# Side-chain substitutions in a minibinder against a bacterial nucleotidyltransferase domain

The starting design was a helical minibinder of 74 residues, directed at a bacterial nucleotidyltransferase domain-containing protein.

Target sequence: MNKKMDNGLSKQQLEIIREILAPFADRIDRVDLFGSRAQGTHRPNSDIDLVLRGDIDKKATDRLWTLFAESSLALKVDVLAYAQITKAALKKHIDLVSVPLFTKADLIHDKSGRNSDIRPDSGSLGLD

Starting design: SEMAEVEELAEENNDPEARILARVLREDFAPLDAAAGGGDPAVRRMHEAETEIAREFLRELVAGREERRRRAAQ

Folding the sequences together gives this model.
Amino acid sequence: MNKKMDNGLSKQQLEIIREILAPFADRIDRVDLFGSRAQGTHRPNSDIDLVLRGDIDKKATDRLWTLFAESSLALKVDVLAYAQITKAALKKHIDLVSVPLFTKADLIHDKSGRNSDIRPDSGSLGLD
Amino acid sequence: SEMAEVEELAEENNDPEARILARVLREDFAPLDAAAGGGDPAVRRMHEAETEIAREFLRELVAGREERRRRAAQ
């Protein structure tokens, strides 16, 4: 297998992930991928494994688990706060394989150039 | 195999971190093992590092199972 394969996530999938994380941006320094999508060993149905750098508490990660489970993503999302991981072996794996996905700036800024423009209700419409 | 044992024990643990780690190691192991035979030193080092992680993880899972068995016997 070629190690240069990307993470296999579409622009729409990445935008959904970014939007779910955006309300927590003040506590997130960076979002990294780990697992098979970080390594290029993934299959189309592989889980999305996210690790958050920053000062994120358990209440925030529990809410994120719910938000991802209720989202329109057709894939399971694992979201961990690095500072709260208790298993040293898991931290070692993440340190070994993780790759950047989003910066704090990516979570704060709308791709259309409008800061803080948040979707108002049920649609994908950012302006209406 | 070591990965099969890790997966079985991680399921018994009912611990999200253990479950996630067992899955990611399983998904990485076969491709890295095959690629390590290709002679790339960086791939070989990655394979060795993940093997060490899996062994440390297995020891922790076994220890946790023994502790749970002791508590259940009380």

The binder sat on the target mainly through its second and third helices. Helix 2 ran from target residues 85–90, past the hydrophobic F34 and L80 and a cluster of aspartates, to Q39 and T41. Helix 3 lay along the target helix carrying A89, K92, H93 and L96. All structures and changes in binding described here were computed, not measured. Each candidate was made from the running best, initially the starting design.

1. E50→D shortened a helix 3 glutamate that hydrogen-bonded to target H93. The predicted association was disfavored relative to the running best. The aspartate only grazed target Q39 and H93, and binder M46 lost target L96. With the charge unchanged, shorter reach was the likely cause.

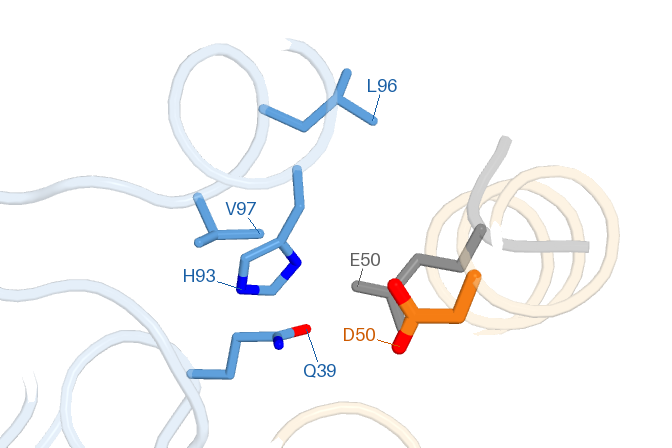
E50→D, with the old side chain gray, the new one orange, and target Q39, H93, L96 and V97 blue. Here and below, any dashes link polar atoms that lie close in one sampled model; the text goes by what most predictions agree on, which may be fewer bonds.

2. A49→Y enlarged a helix 3 alanine resting on target L96. In the model, it appeared to impair binding. The tyrosine found no stable contact, and binder M46 also left target L96, suggesting that the ring did not fit where a methyl group had.

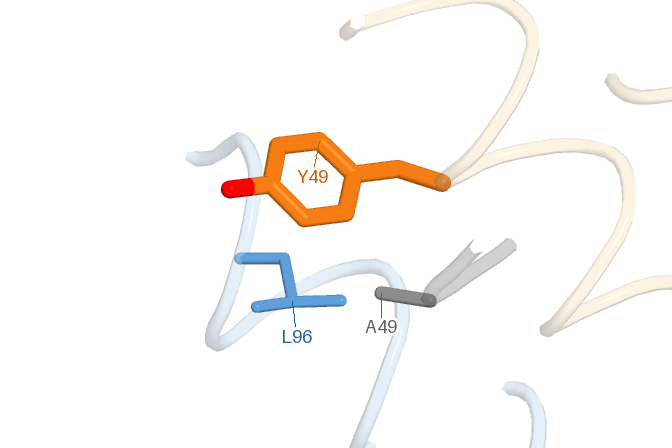
A49→Y beside target L96.

3. V24→L and E50→N replaced a helix 2 valine touching target G35 and H93, and the glutamate bonded to H93. According to the prediction, the binder became worse at holding the target. Leucine kept only target H93, which binder L21 lost, and asparagine made little contact. Either substitution could have been responsible.

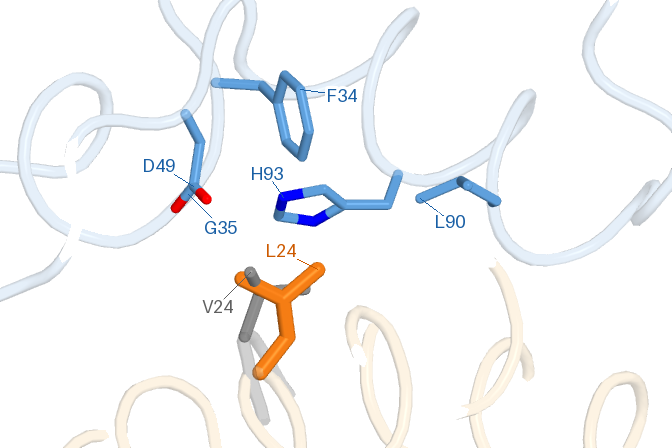
V24→L among target F34, G35, D49, L90 and H93.

4. I20→L altered a helix 2 residue nestled against target F34, W65, D78 and L80, while E50→S replaced the partner of target H93. This candidate was predicted to bind more loosely. Leucine lost target W65 and serine lost the hydrogen bond, so altered branching and shorter reach may both have mattered.

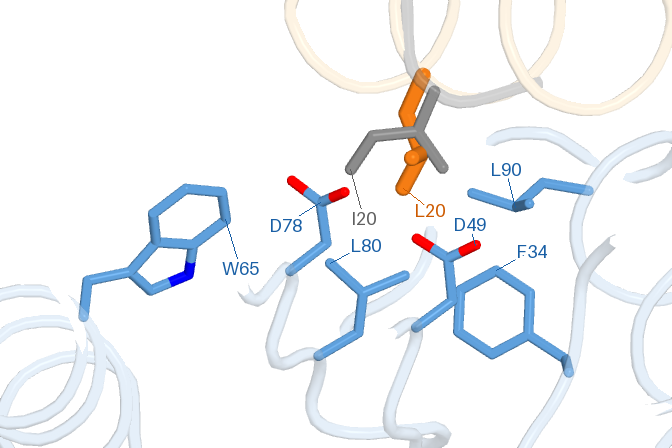
I20→L among target F34, W65, D78 and L80.

5. N13→E replaced a helix 1 asparagine that only brushed target K87. The predicted association was strongly favored over the running best, and the substitution was carried forward. Glutamate formed a salt bridge with that lysine, probably because it supplied both a negative charge and extra length.

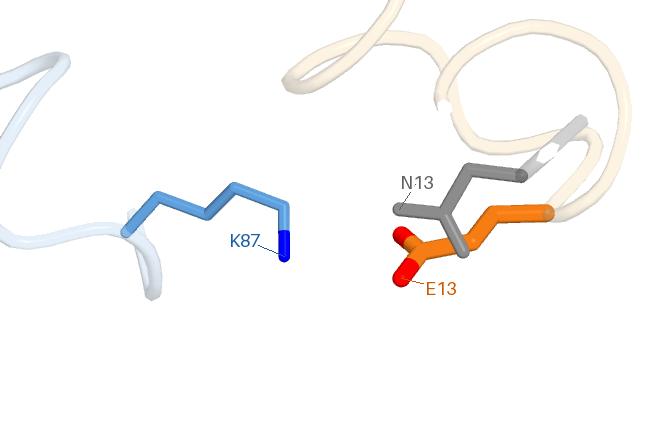
N13→E beside target K87.

6. E17→Q and E56→Q neutralized two glutamates, the first hydrogen-bonded to the target backbone at T86 and K87, the second salt-bridged to target K92. Modeled together, they appeared to leave binding about unchanged and were not kept. Both glutamines hydrogen-bonded to the same partners, suggesting that neither charge was essential.

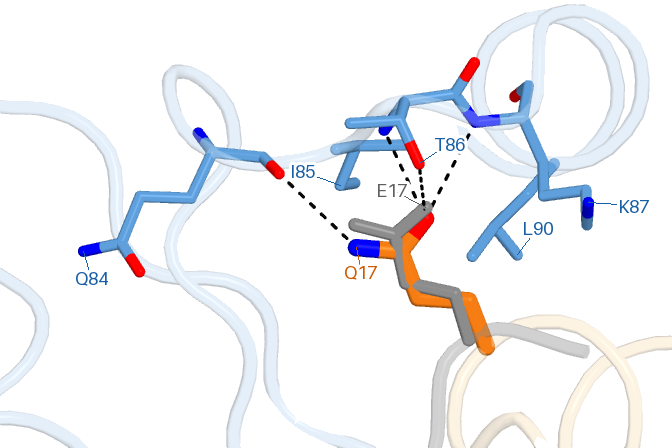
E17→Q beside target Q84, I85, T86, K87 and L90.

7. I53→K put a charge where helix 3 packed against target A89, K92, H93 and L96. The prediction made this binder far worse at holding the target. Lysine made no lasting contact, and the salt bridges from binder E13 and E56 disappeared. The isoleucine's hydrophobic packing probably helped seat the whole helix.

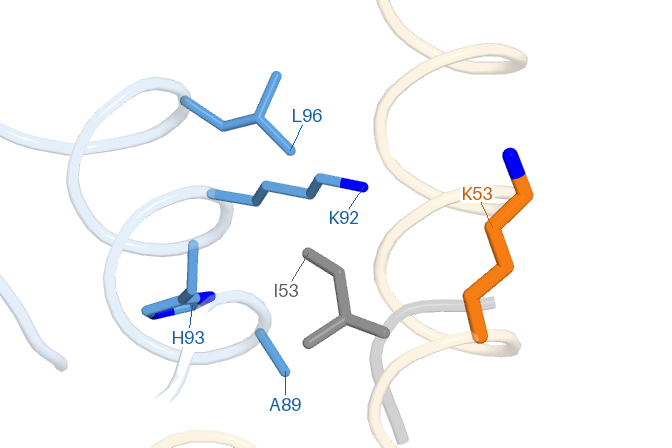
I53→K facing target A89, K92, H93 and L96.

8. P31→A replaced a helix 2 proline lying against target T41. The candidate was predicted to bind more tightly and became the running best. Alanine touched the same residue, so the contacts did not explain the gain. It may have steadied the helix, since proline lacks the backbone NH used in helical hydrogen bonds.

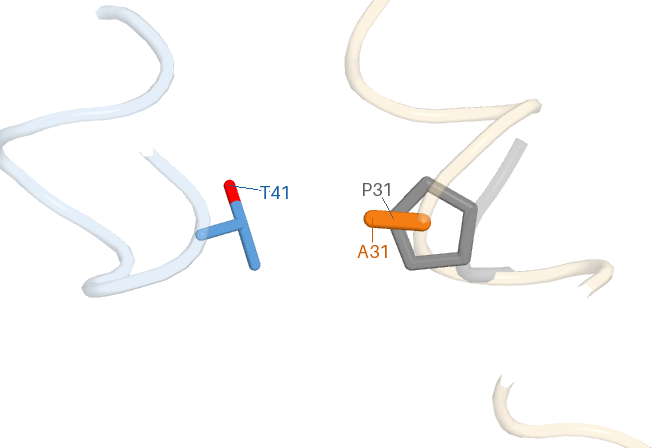
P31→A beside target T41.

9. D28→R reversed a helix 2 charge hydrogen-bonded to target Q39 and H93, while E56→D shortened a residue touching target A89 and K92. The computed association was disfavored relative to the running best. Arginine kept target Q39 but not H93, and aspartate kept the salt bridge to target K92 but not the packing. Either loss might account for the result.

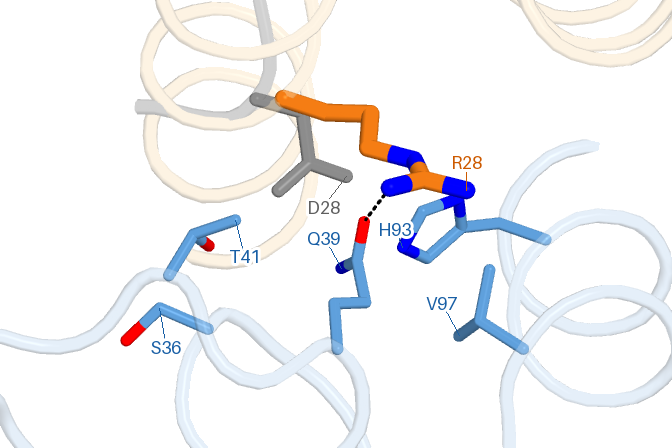
D28→R near target S36, Q39, T41 and H93.

10. E17→Q, at the target's T86–K87 loop, was paired with M46→R, which replaced a helix 3 contact with target L96. The modeled pair appeared to have little effect on binding and was not retained. Glutamine again held the loop backbone. Arginine kept target L96 and added a hydrogen bond to Q39, without evident net benefit.

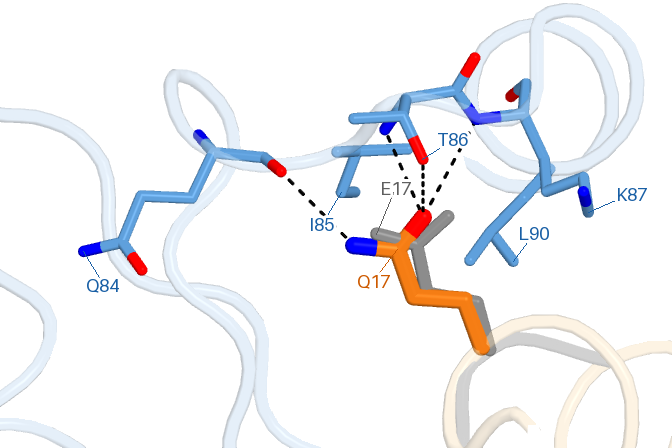
E17→Q with target residues Q84 to K87 and L90.

11. E13→Q neutralized the partner of target K87, and D28→E lengthened the aspartate linking target Q39 and H93. According to the prediction, the binder held the target less well. The salt bridge from position 13 and the bond to target H93 were lost. Binder D15 paired with the lysine instead, apparently without making up the difference.

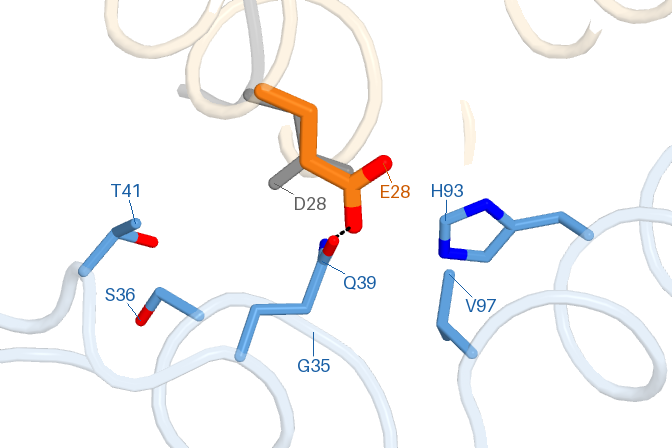
D28→E near target S36, Q39, T41 and H93.

12. F57→Y added a hydroxyl to a helix 3 ring resting on target K87 and A89. Much looser binding was predicted. Tyrosine kept both partners, although binder A18 lost target K87 and binder E56 lost target A89. These shifts hardly explained so large an effect; burying the polar hydroxyl may have been costly.

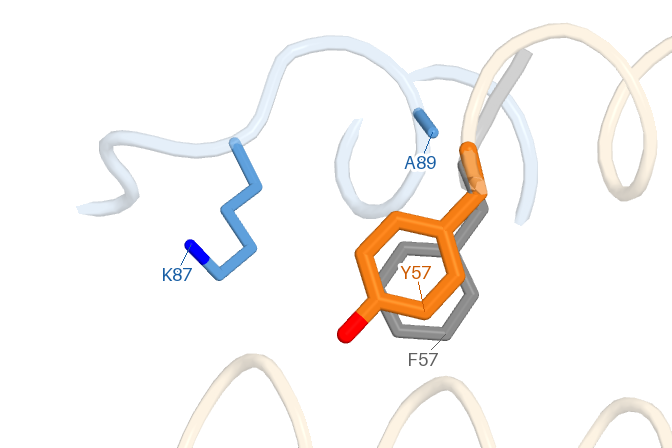
F57→Y against target K87 and A89.

13. D15→T changed a loop residue that grazed target K87, and E50→R changed a glutamate that now lay against target L96. The predicted association was favored over the running best, and both were carried forward. Threonine remained peripheral, while arginine kept target L96 and hydrogen-bonded to Q39. Binder E60 gained target A88, though binder M46 and A49 left target L96. Arginine's reach was a plausible cause, but neither substitution was tested alone.

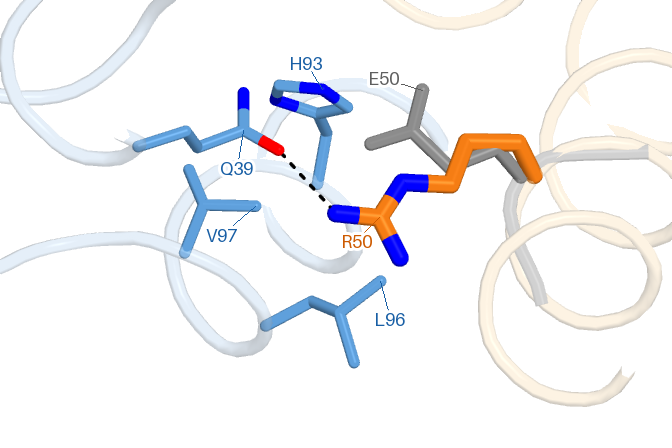
E50→R among target Q39, H93, L96 and V97.

14. R50→K exchanged the arginine spanning target Q39 and L96 for another long cation. The candidate was predicted to bind much like the running best, so arginine stayed. Lysine reproduced both contacts, suggesting that a long side chain with a hydrogen-bonding tip sufficed.

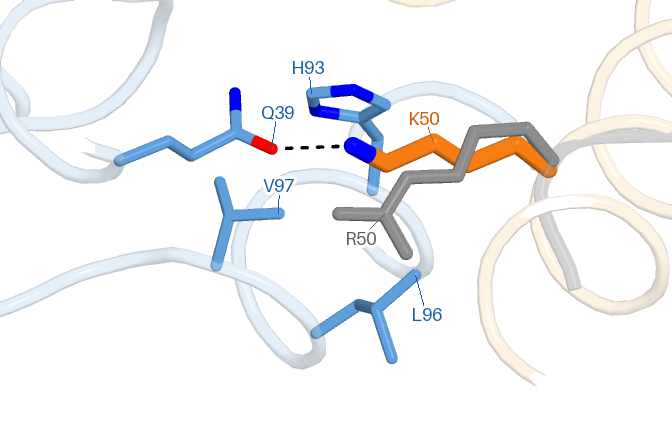
R50→K among target Q39, H93, L96 and V97.

15. E13→Y and F57→W replaced the glutamate paired with target K87 and the ring on target K87 and A89. In the model, they appeared to impair binding severely. Tyrosine had no steady partner, and tryptophan kept only target A89. Losing both holds on the lysine was a likely cause, though their shares could not be separated.

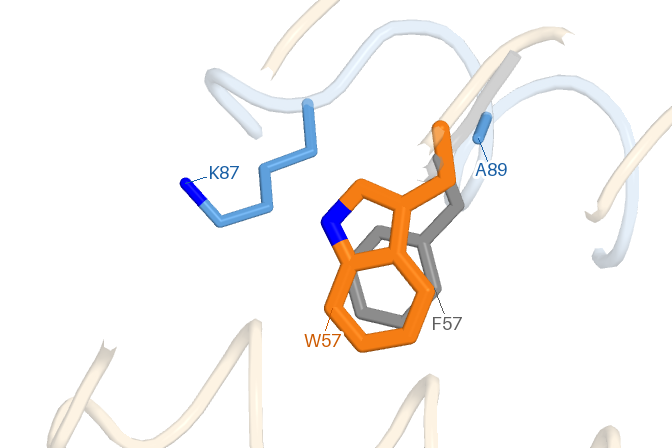
F57→W beside target K87 and A89.

16. A31→Y enlarged the alanine on target T41, and I53→D replaced the isoleucine on target A89, K92 and H93. The pair was predicted to make the binder worse at holding the target. Tyrosine kept its contact, aspartate traded the packing for a salt bridge to target K92, and binder D28 lost target H93. Charge probably replaced hydrophobic packing poorly, although the tyrosine may also have contributed.

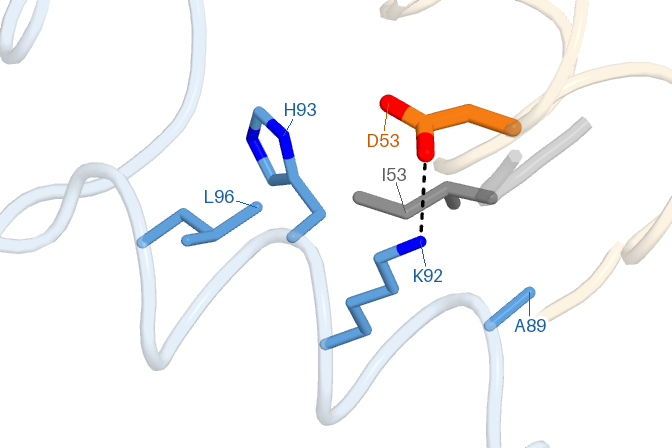
I53→D facing target A89, K92, H93 and L96.

The best design overall was candidate 13, carrying N13→E, D15→T, P31→A and E50→R. It was predicted to bind far better than the starting design, with a confidently modeled interface.

Final design: SEMAEVEELAEEENTPEARILARVLREDFAALDAAAGGGDPAVRRMHEARTEIAREFLRELVAGREERRRRAAQ

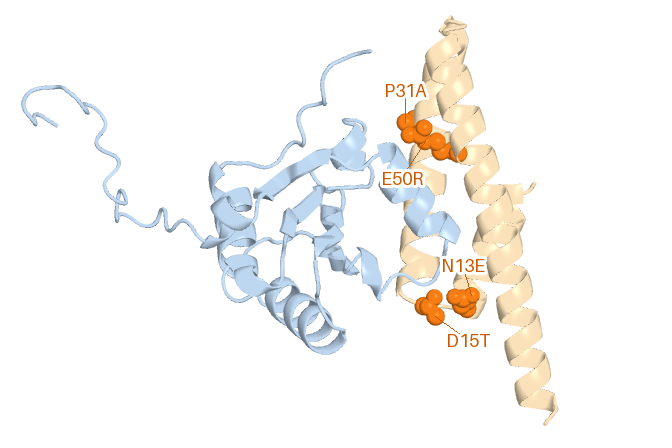
The final complex, with the target pale blue, the binder pale orange and side chains that differ from the start as orange spheres.

The predictions favored a binder that surrounded target K87, with glutamate at position 13, glutamate or glutamine at 17, and phenylalanine at 57. Binder I20, L21, V24 and I53 supplied hydrophobic packing, while binder R23 paired with target D47, D49 and D78; positions 21 and 23 were never varied. The favored design also had aspartate at 28 to link target Q39 and H93, alanine rather than proline at 31, arginine at 50 (lysine served as well), and glutamate at 56 against target K92.

The predictions disfavored charge at binder position 53, a bulky ring at 49, short side chains at 50, and rings larger or more polar than phenylalanine at 57. Leucine at 20 or 24 and longer residues at 28 also looked unfavorable, though each was seen only alongside another substitution.